The target is a KilA-N domain-containing protein from Pseudomonadota.

Target sequence: MKPLTISSTAIRQDTEGRYCLNDLHRAGMARGTATKHHRPGEFLRRKETQELIAAAAKRCADSRIDPVAIIKGGDAAVQGTFVSRPLVYAYAMWINADFHLDVIEAFDTIQTASLGLWQQMQALIAREVESKVRASFGSHLMLERKREIPSFRHERLSLESQIQPTLLPH

Starting binder sequence: SGSLRLFLLFGIQNASLVIHNPQVFEEFSQNLRMFAEEFRREGYEHVLSPEVAEEIIELARRGNIREFRRRLREALAAYDREFR

A model of the two together, with the target as the first chain:
Amino acid sequence: MKPLTISSTAIRQDTEGRYCLNDLHRAGMARGTATKHHRPGEFLRRKETQELIAAAAKRCADSRIDPVAIIKGGDAAVQGTFVSRPLVYAYAMWINADFHLDVIEAFDTIQTASLGLWQQMQALIAREVESKVRASFGSHLMLERKREIPSFRHERLSLESQIQPTLLPH
Amino acid sequence: SGSLRLFLLFGIQNASLVIHNPQVFEEFSQNLRMFAEEFRREGYEHVLSPEVAEEIIELARRGNIREFRRRLREALAAYDREFR
């Protein structure tokens, strides 16, 4: 189970790990960022939402977990509209334009940083290729490459940590 | 070479950039082909072959981000089994 918090709201999960949109709607109503027209049912009826559900289902076909579950019966504490994590963000962006812009800007920031890392990696690869080519012409140039290899290794490890900050072994 | 591992990690973590930036896509494709030919010459085609490289490039060209990542993860796993 992975807890999910959007705008300081804890969100219930069902037994399959899907997240309750009704909690987000209730929190948005309490904060004044959502209205009665933002009920989860209204979100689900949108053509854009249906297209997104189909895309999400395609990506999850192997897991056989439906990206949407509506639980209407039983205890009121377990009732609600439960959706996969991407659809939670889509709903939150639909009801709150400022949050939507925040998500877009965060994505743009990540993409800009990623391009910078790409450029550093390209420069490293180019230098390593040049070093190998030079070494093929003689033993003096092989000694030069031998001195360069520790620097290349250090730079690779630094870039690996920047690409994968949460999951890289230390 | 250790640069292949770094390169595969970048592609996995930044697949959207590779797929949607034409300059990055072209450079990625050129580099992937280069690594595959190097590994073929050195007897490591099971890690990355030129045929697999072309399949990965085509997945990226078509925007199939999930299969693109999956194939890169397979190559990374094969690299790690061989060299780590």

All structures and binding outcomes described here are computed predictions, not experimental measurements.

The first step is Ser3→Asn, in the binder's first helix, and the design ranks lower. Serine hydrogen-bonds to target Glu128; asparagine keeps that bond and also reaches target Arg156 and Ile125. Elsewhere, though, binder Phe10, Met34 and Phe35 lose their packing against target Ser114, Val129 and Ile125, respectively. The larger side chain may gain local contacts at the expense of the wider fit.

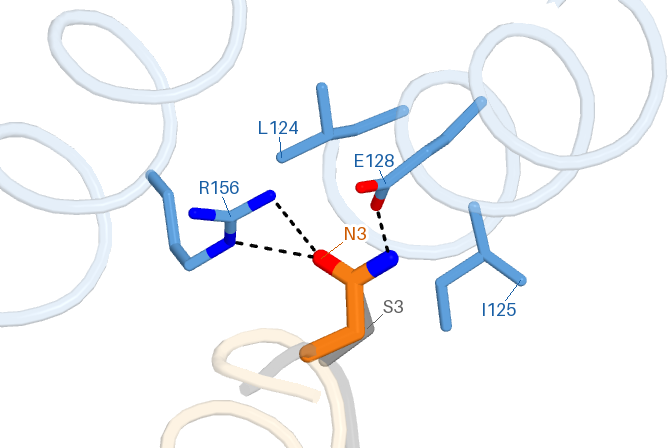
Ser3→Asn near target Ile125, Glu128 and Arg156, with the old side chain gray, the new one orange and target residues blue. In every panel, a dashed line is a polar contact in that particular model; some don't hold up in repeat predictions, and the text doesn't count them.

With Glu27→Asp + Phe35→His, both in helix 3, the modelled interaction gets weaker. The shorter aspartate still rests against target Trp118 but loses glutamate's hydrogen bond to it, while the more polar histidine gives up phenylalanine's packing on target Ile125. Either loss could be responsible.

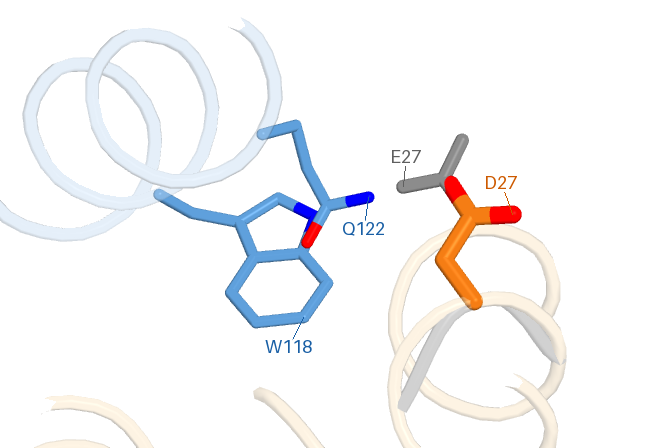
Glu27→Asp beside target Trp118 and Gln122, with the old binder laid onto the new pose.

Ile65→Val, in helix 5, leaves the ranking about the same. Neither side chain makes a steady target contact here, so trimming a methyl group plausibly costs little. The starting design remains the baseline.

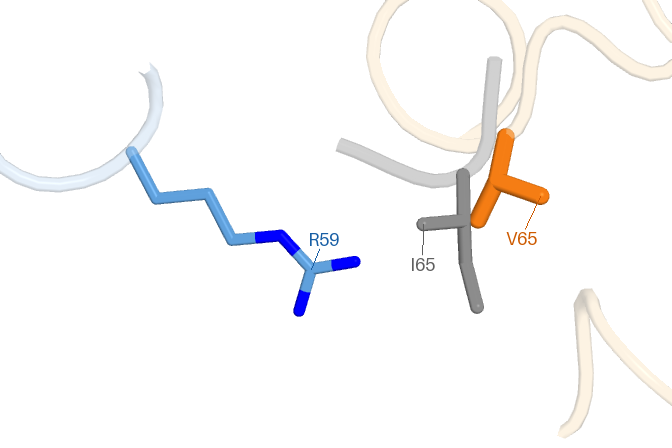
Ile65→Val, shown with target Arg59.

Next door, Arg66→Asp makes no appreciable difference to predicted binding and is not kept. Arginine's hydrogen bond to the backbone of target Arg59 disappears, and aspartate only grazes target Ser63 and Ile65. That bond appears dispensable in this design.

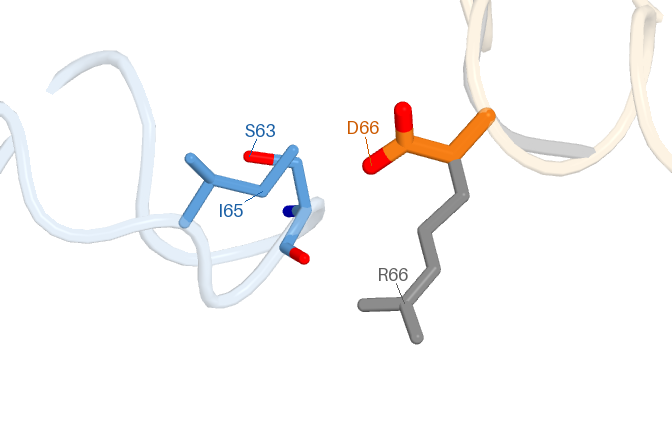
Arg66→Asp near target Ser63 and Ile65, with the old binder laid onto the new pose.

Phe7→Leu + Pro50→Glu gives a better predicted binder, which becomes the baseline. Leucine, in helix 1, lies against target Trp118 as phenylalanine did. Position 50, in helix 4, has no steady target contact either way, and binder Leu6 loses its contact with target Arg156. The contacts do not explain the gain. Leucine might fit more comfortably, or replacing proline might steady the helix, but the two effects cannot be separated.

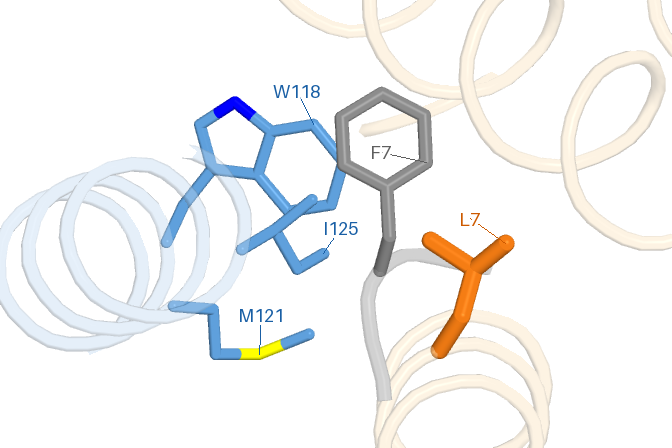
Phe7→Leu beside target Trp118, Met121 and Ile125.

After Leu7→Phe + Gln13→Met, the modelled interface deteriorates. The restored phenylalanine touches target Met121 as well as Trp118, but methionine loses the contacts that binder Gln13 made with target Ile163 and Gln164. Binder Leu17 also comes away from target Leu115. The result fits a preference for leucine at position 7, although Met13 could equally be the cause.

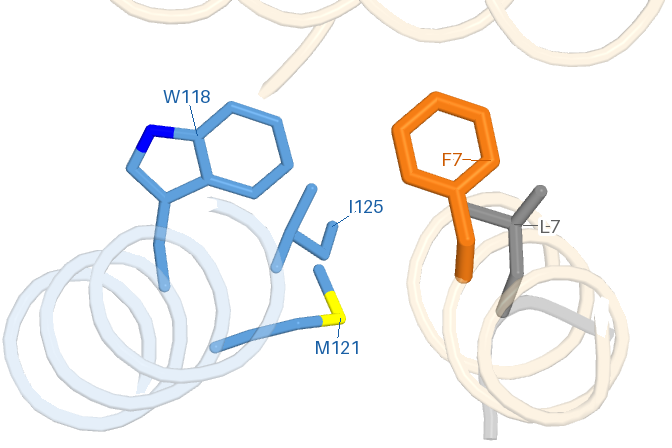
Leu7→Phe beside target Trp118, Met121 and Ile125.

The design with Leu9→Glu + Asn31→Tyr ranks far lower. Leucine packed against target Glu160; glutamate hydrogen-bonds to target Gln164 but brings a negative charge close to that acidic neighbour. In helix 3, tyrosine trades asparagine's hydrogen bond to target Gln122 for packing across Trp118, Gln122 and Ile125. Binder Glu27 picks up a bond to Gln122, but binder Phe35 loses target Ile125 and Phe10 loses target Ser114. Charge repulsion and crowding by the new ring are both plausible causes.

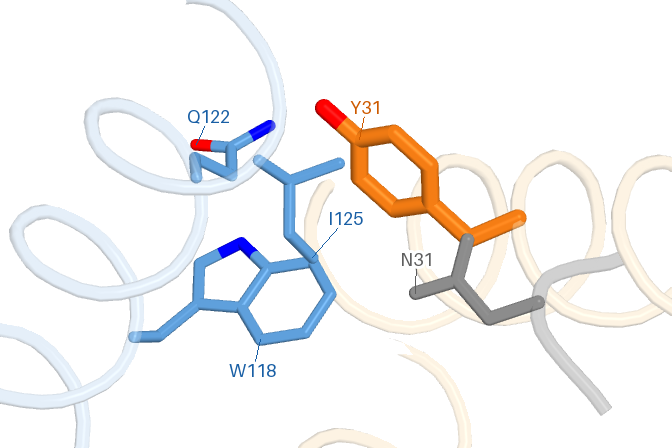
Asn31→Tyr among target Trp118, Gln122 and Ile125.

Phe10→Gly + Phe35→Gln makes a much poorer predicted binder, one that cannot be placed on the target with confidence. In the baseline, Phe10 spans target Ser114, Trp118, Met121 and Ile163, and Phe35 covers target Ile125. Glycine has no side chain and tends to destabilize helices, while glutamine is polar. Removing both hydrophobic anchors probably undoes the interface, though their individual shares are unknown.

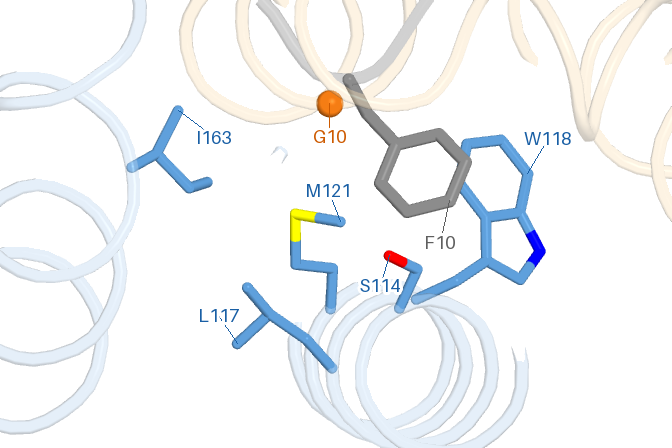
Phe10→Gly, shown with target Ser114, Leu117, Trp118, Met121 and Ile163.

With Glu27→Tyr alone, the modelled interaction gets far weaker, and again no reliable binding arrangement emerges. Glutamate both lay against target Trp118 and hydrogen-bonded to it. A bulky, rigid ring probably cannot reproduce that pairing in the space available.

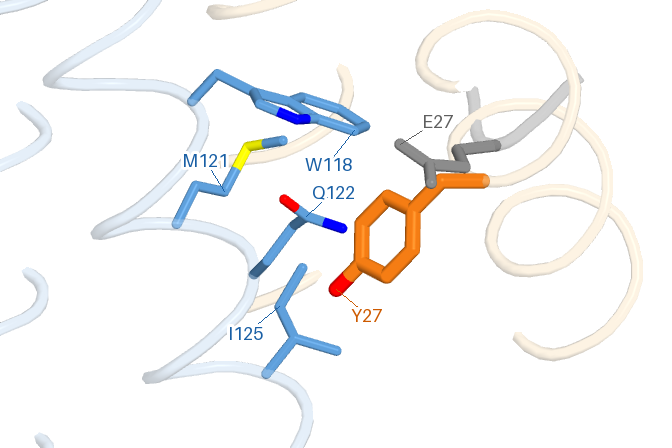
Glu27→Tyr, shown with target Trp118, Met121, Gln122 and Ile125.

Gln13→Arg + Glu27→Gln ranks about level with the baseline and is not carried forward. Arginine contacts target Met1 in place of Ile163 and Gln164. Glutamine at position 27 preserves both the packing and the hydrogen bond with target Trp118, and also touches target Gln122. Since glutamine matches glutamate in length, this suggests that reach and hydrogen bonding matter more here than charge.

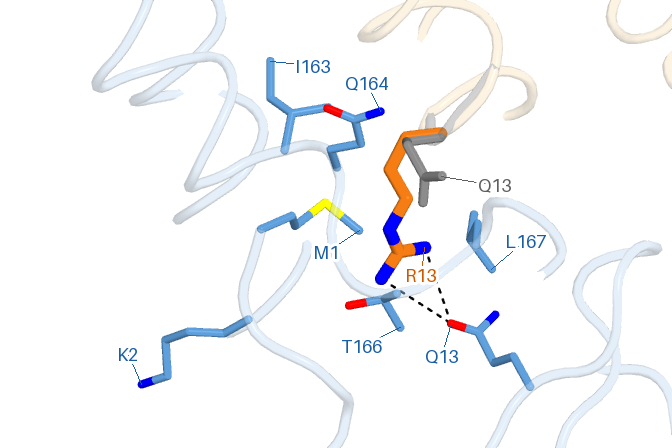
Gln13→Arg near target Met1, Ile163 and Gln164.

Predicted binding is essentially unchanged by Arg5→Gln + Arg84→His, so the baseline stands. Glutamine cannot keep Arg5's salt bridge to target Glu160 and merely brushes it. At the binder's C-terminus, histidine loses Arg84's faint contact with the same residue. Positive charge near Glu160 seems optional, perhaps because water competes well for such ion pairs.

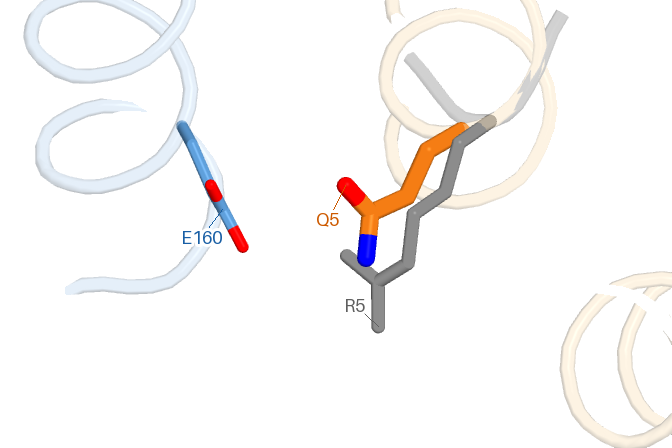
Arg5→Gln beside target Glu160.

Gln13→Arg on its own is a poorer predicted binder. This time arginine lies against target Ile163 and Pro165, giving up Gln164. Binder Leu6 gains contact with Ile163, but Leu17 loses target Leu115, as it did in the Met13 variant. The comparison suggests that Gln27 offset a cost of Arg13 when they were paired, although Gln27 is untested alone.

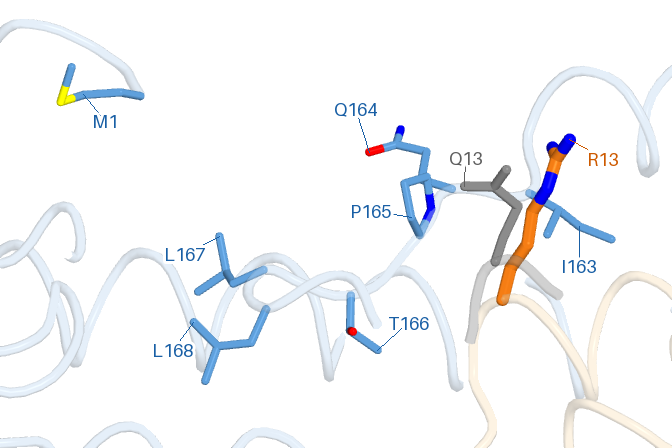
Gln13→Arg near target Ile163, Gln164 and Pro165.

Under Ser3→Glu + Arg69→Phe, the modelled interface deteriorates sharply. Serine's hydrogen bond to target Glu128 gives way to a glutamate pressed against Ile125 and Glu128 itself, putting like charges together. In helix 5, phenylalanine loses arginine's light contacts with target Glu16 and Ile65. Repulsion at position 3 is a likely contributor, but the second mutation may share the cost.

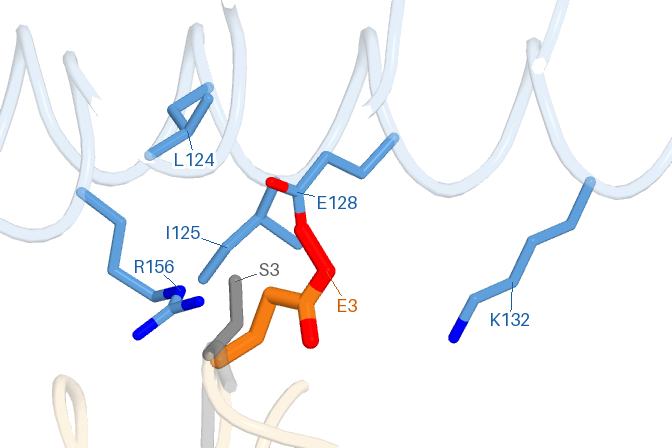
Ser3→Glu near target Ile125, Glu128 and Lys132.

The opposite charge, Ser3→Arg, ranks far lower too. Arginine forms a salt bridge with target Glu128, but it also approaches the positive target Lys132, and the binder shifts. Helix 3 loses three interactions: Met34 with target Val129, Phe35 with target Ile125, and Glu38 with target Lys132. Amide, acidic and basic replacements have all fared worse, which suggests that serine's small size is what suits this spot.

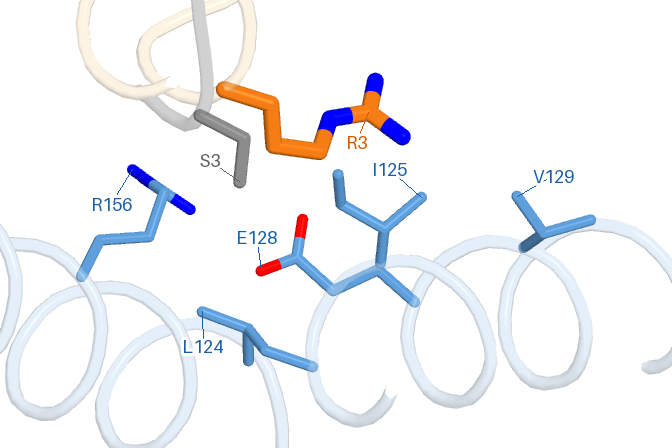
Ser3→Arg near target Ile125, Glu128 and Val129.

For Leu6→Gln + Met34→Lys, the modelled interaction gets weaker. Leucine packed against target Met121, Leu159 and Glu160, and glutamine retains only Met121. Lysine scarcely reaches target Val129, which methionine covered. Both mutations put polar groups against largely greasy surface, so either may contribute.

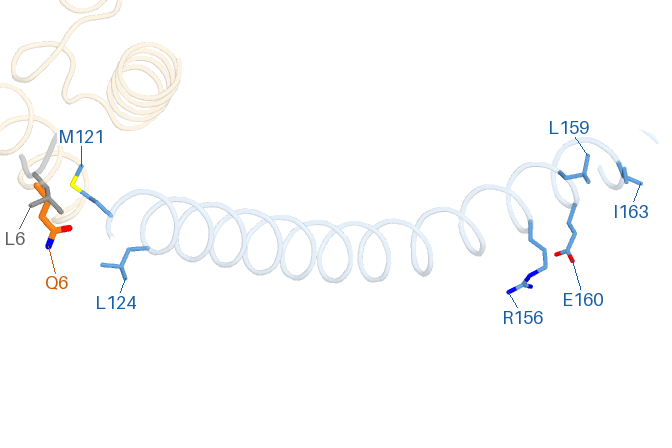
Leu6→Gln among target Met121, Leu159 and Glu160.

With Ser16→Glu, in helix 2, the modelled interface improves, and this design becomes the baseline. Serine had no steady target contact, whereas the longer, negative glutamate forms a salt bridge with target Arg85. Binder Ile65 also gains packing on target Ser63. The gain belongs to this single mutation, most likely because it adds a complementary charge without displacing an existing contact.

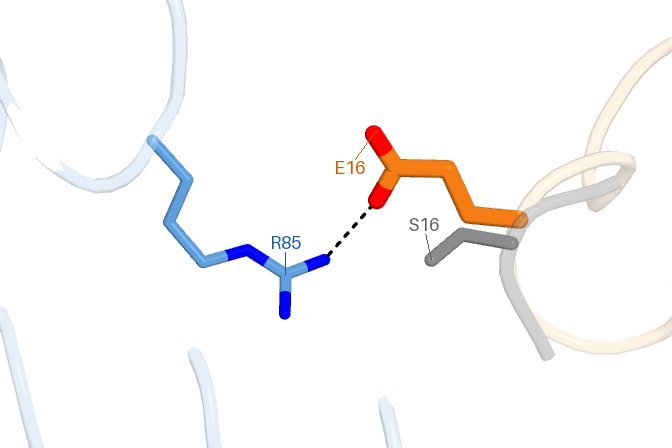
Ser16→Glu beside target Arg85.

Phe39→Leu + Ile65→Val yields a much poorer predicted binder. Position 39, in helix 3, has no steady target contact before or after, but valine loses isoleucine's packing on target Ser63 and Ile65. Binder Glu16 loses its bridge to target Arg85, and binder Arg66 and Arg69 both let go of target Glu16, with Arg66 pairing with target Asp62 instead. Valine was tolerated earlier, when position 65 was not engaged. It may matter more now, or Leu39 may disturb the binder's own packing.

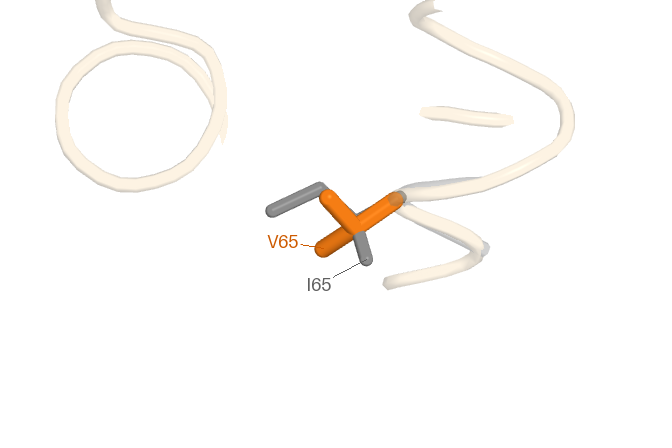
Ile65→Val, with the old binder laid onto the new pose and no target residue close enough to be drawn.

The best design overall carries Phe7→Leu + Pro50→Glu + Ser16→Glu. It ranks far higher than the start, and its interface is predicted with confidence.

Final binder sequence: SGSLRLLLLFGIQNAELVIHNPQVFEEFSQNLRMFAEEFRREGYEHVLSEEVAEEIIELARRGNIREFRRRLREALAAYDREFR

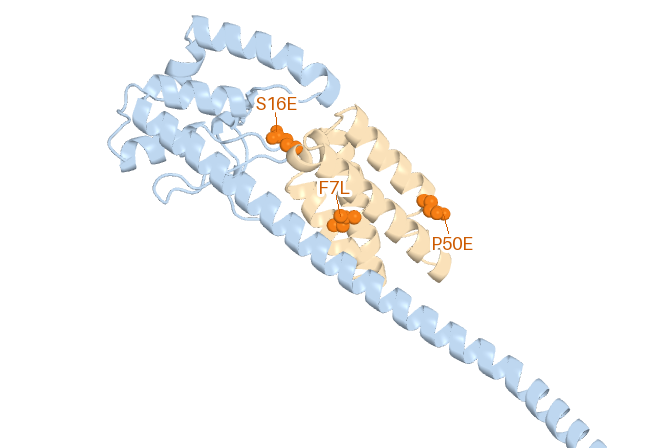
The whole final complex, with the target pale blue, the binder pale orange and the side chains that differ from the start as orange spheres.

The predictions favor a binder that covers the target's helical surface from Ser114 to Val129 with hydrophobic side chains. Binder Leu7, Phe10, Val24 and Phe28 gather around target Trp118. Leu6 and Phe10 meet target Met121, Leu17 meets target Leu115, and Phe35 and Met34 cover target Ile125 and Val129. Variants that put polar residues or glycine at positions 6, 10, 34 and 35 all rank lower, though always as paired mutations.

Around that patch, the models prefer polar side chains of the right size: a small serine at position 3 for target Glu128, glutamate or possibly glutamine at 27 for Trp118, and an acid at 16 for Arg85. The best design also keeps Gln13, hydrogen bonds from Asn14 and Asn31 to target Ser114 and Gln122, and a salt bridge from Glu38 to target Lys132. Its helix 5 adds contacts through Ile65 and the arginines at 66, 69 and 73.

The predictions argue against enlarging position 3 or placing a ring at 27. More tentatively, they disfavor a ring at 31, acids beside target Glu128 or Glu160, and shrinking Phe39 and Ile65 together. A new contact, even a salt bridge, is unlikely to help if it costs the packing already in place.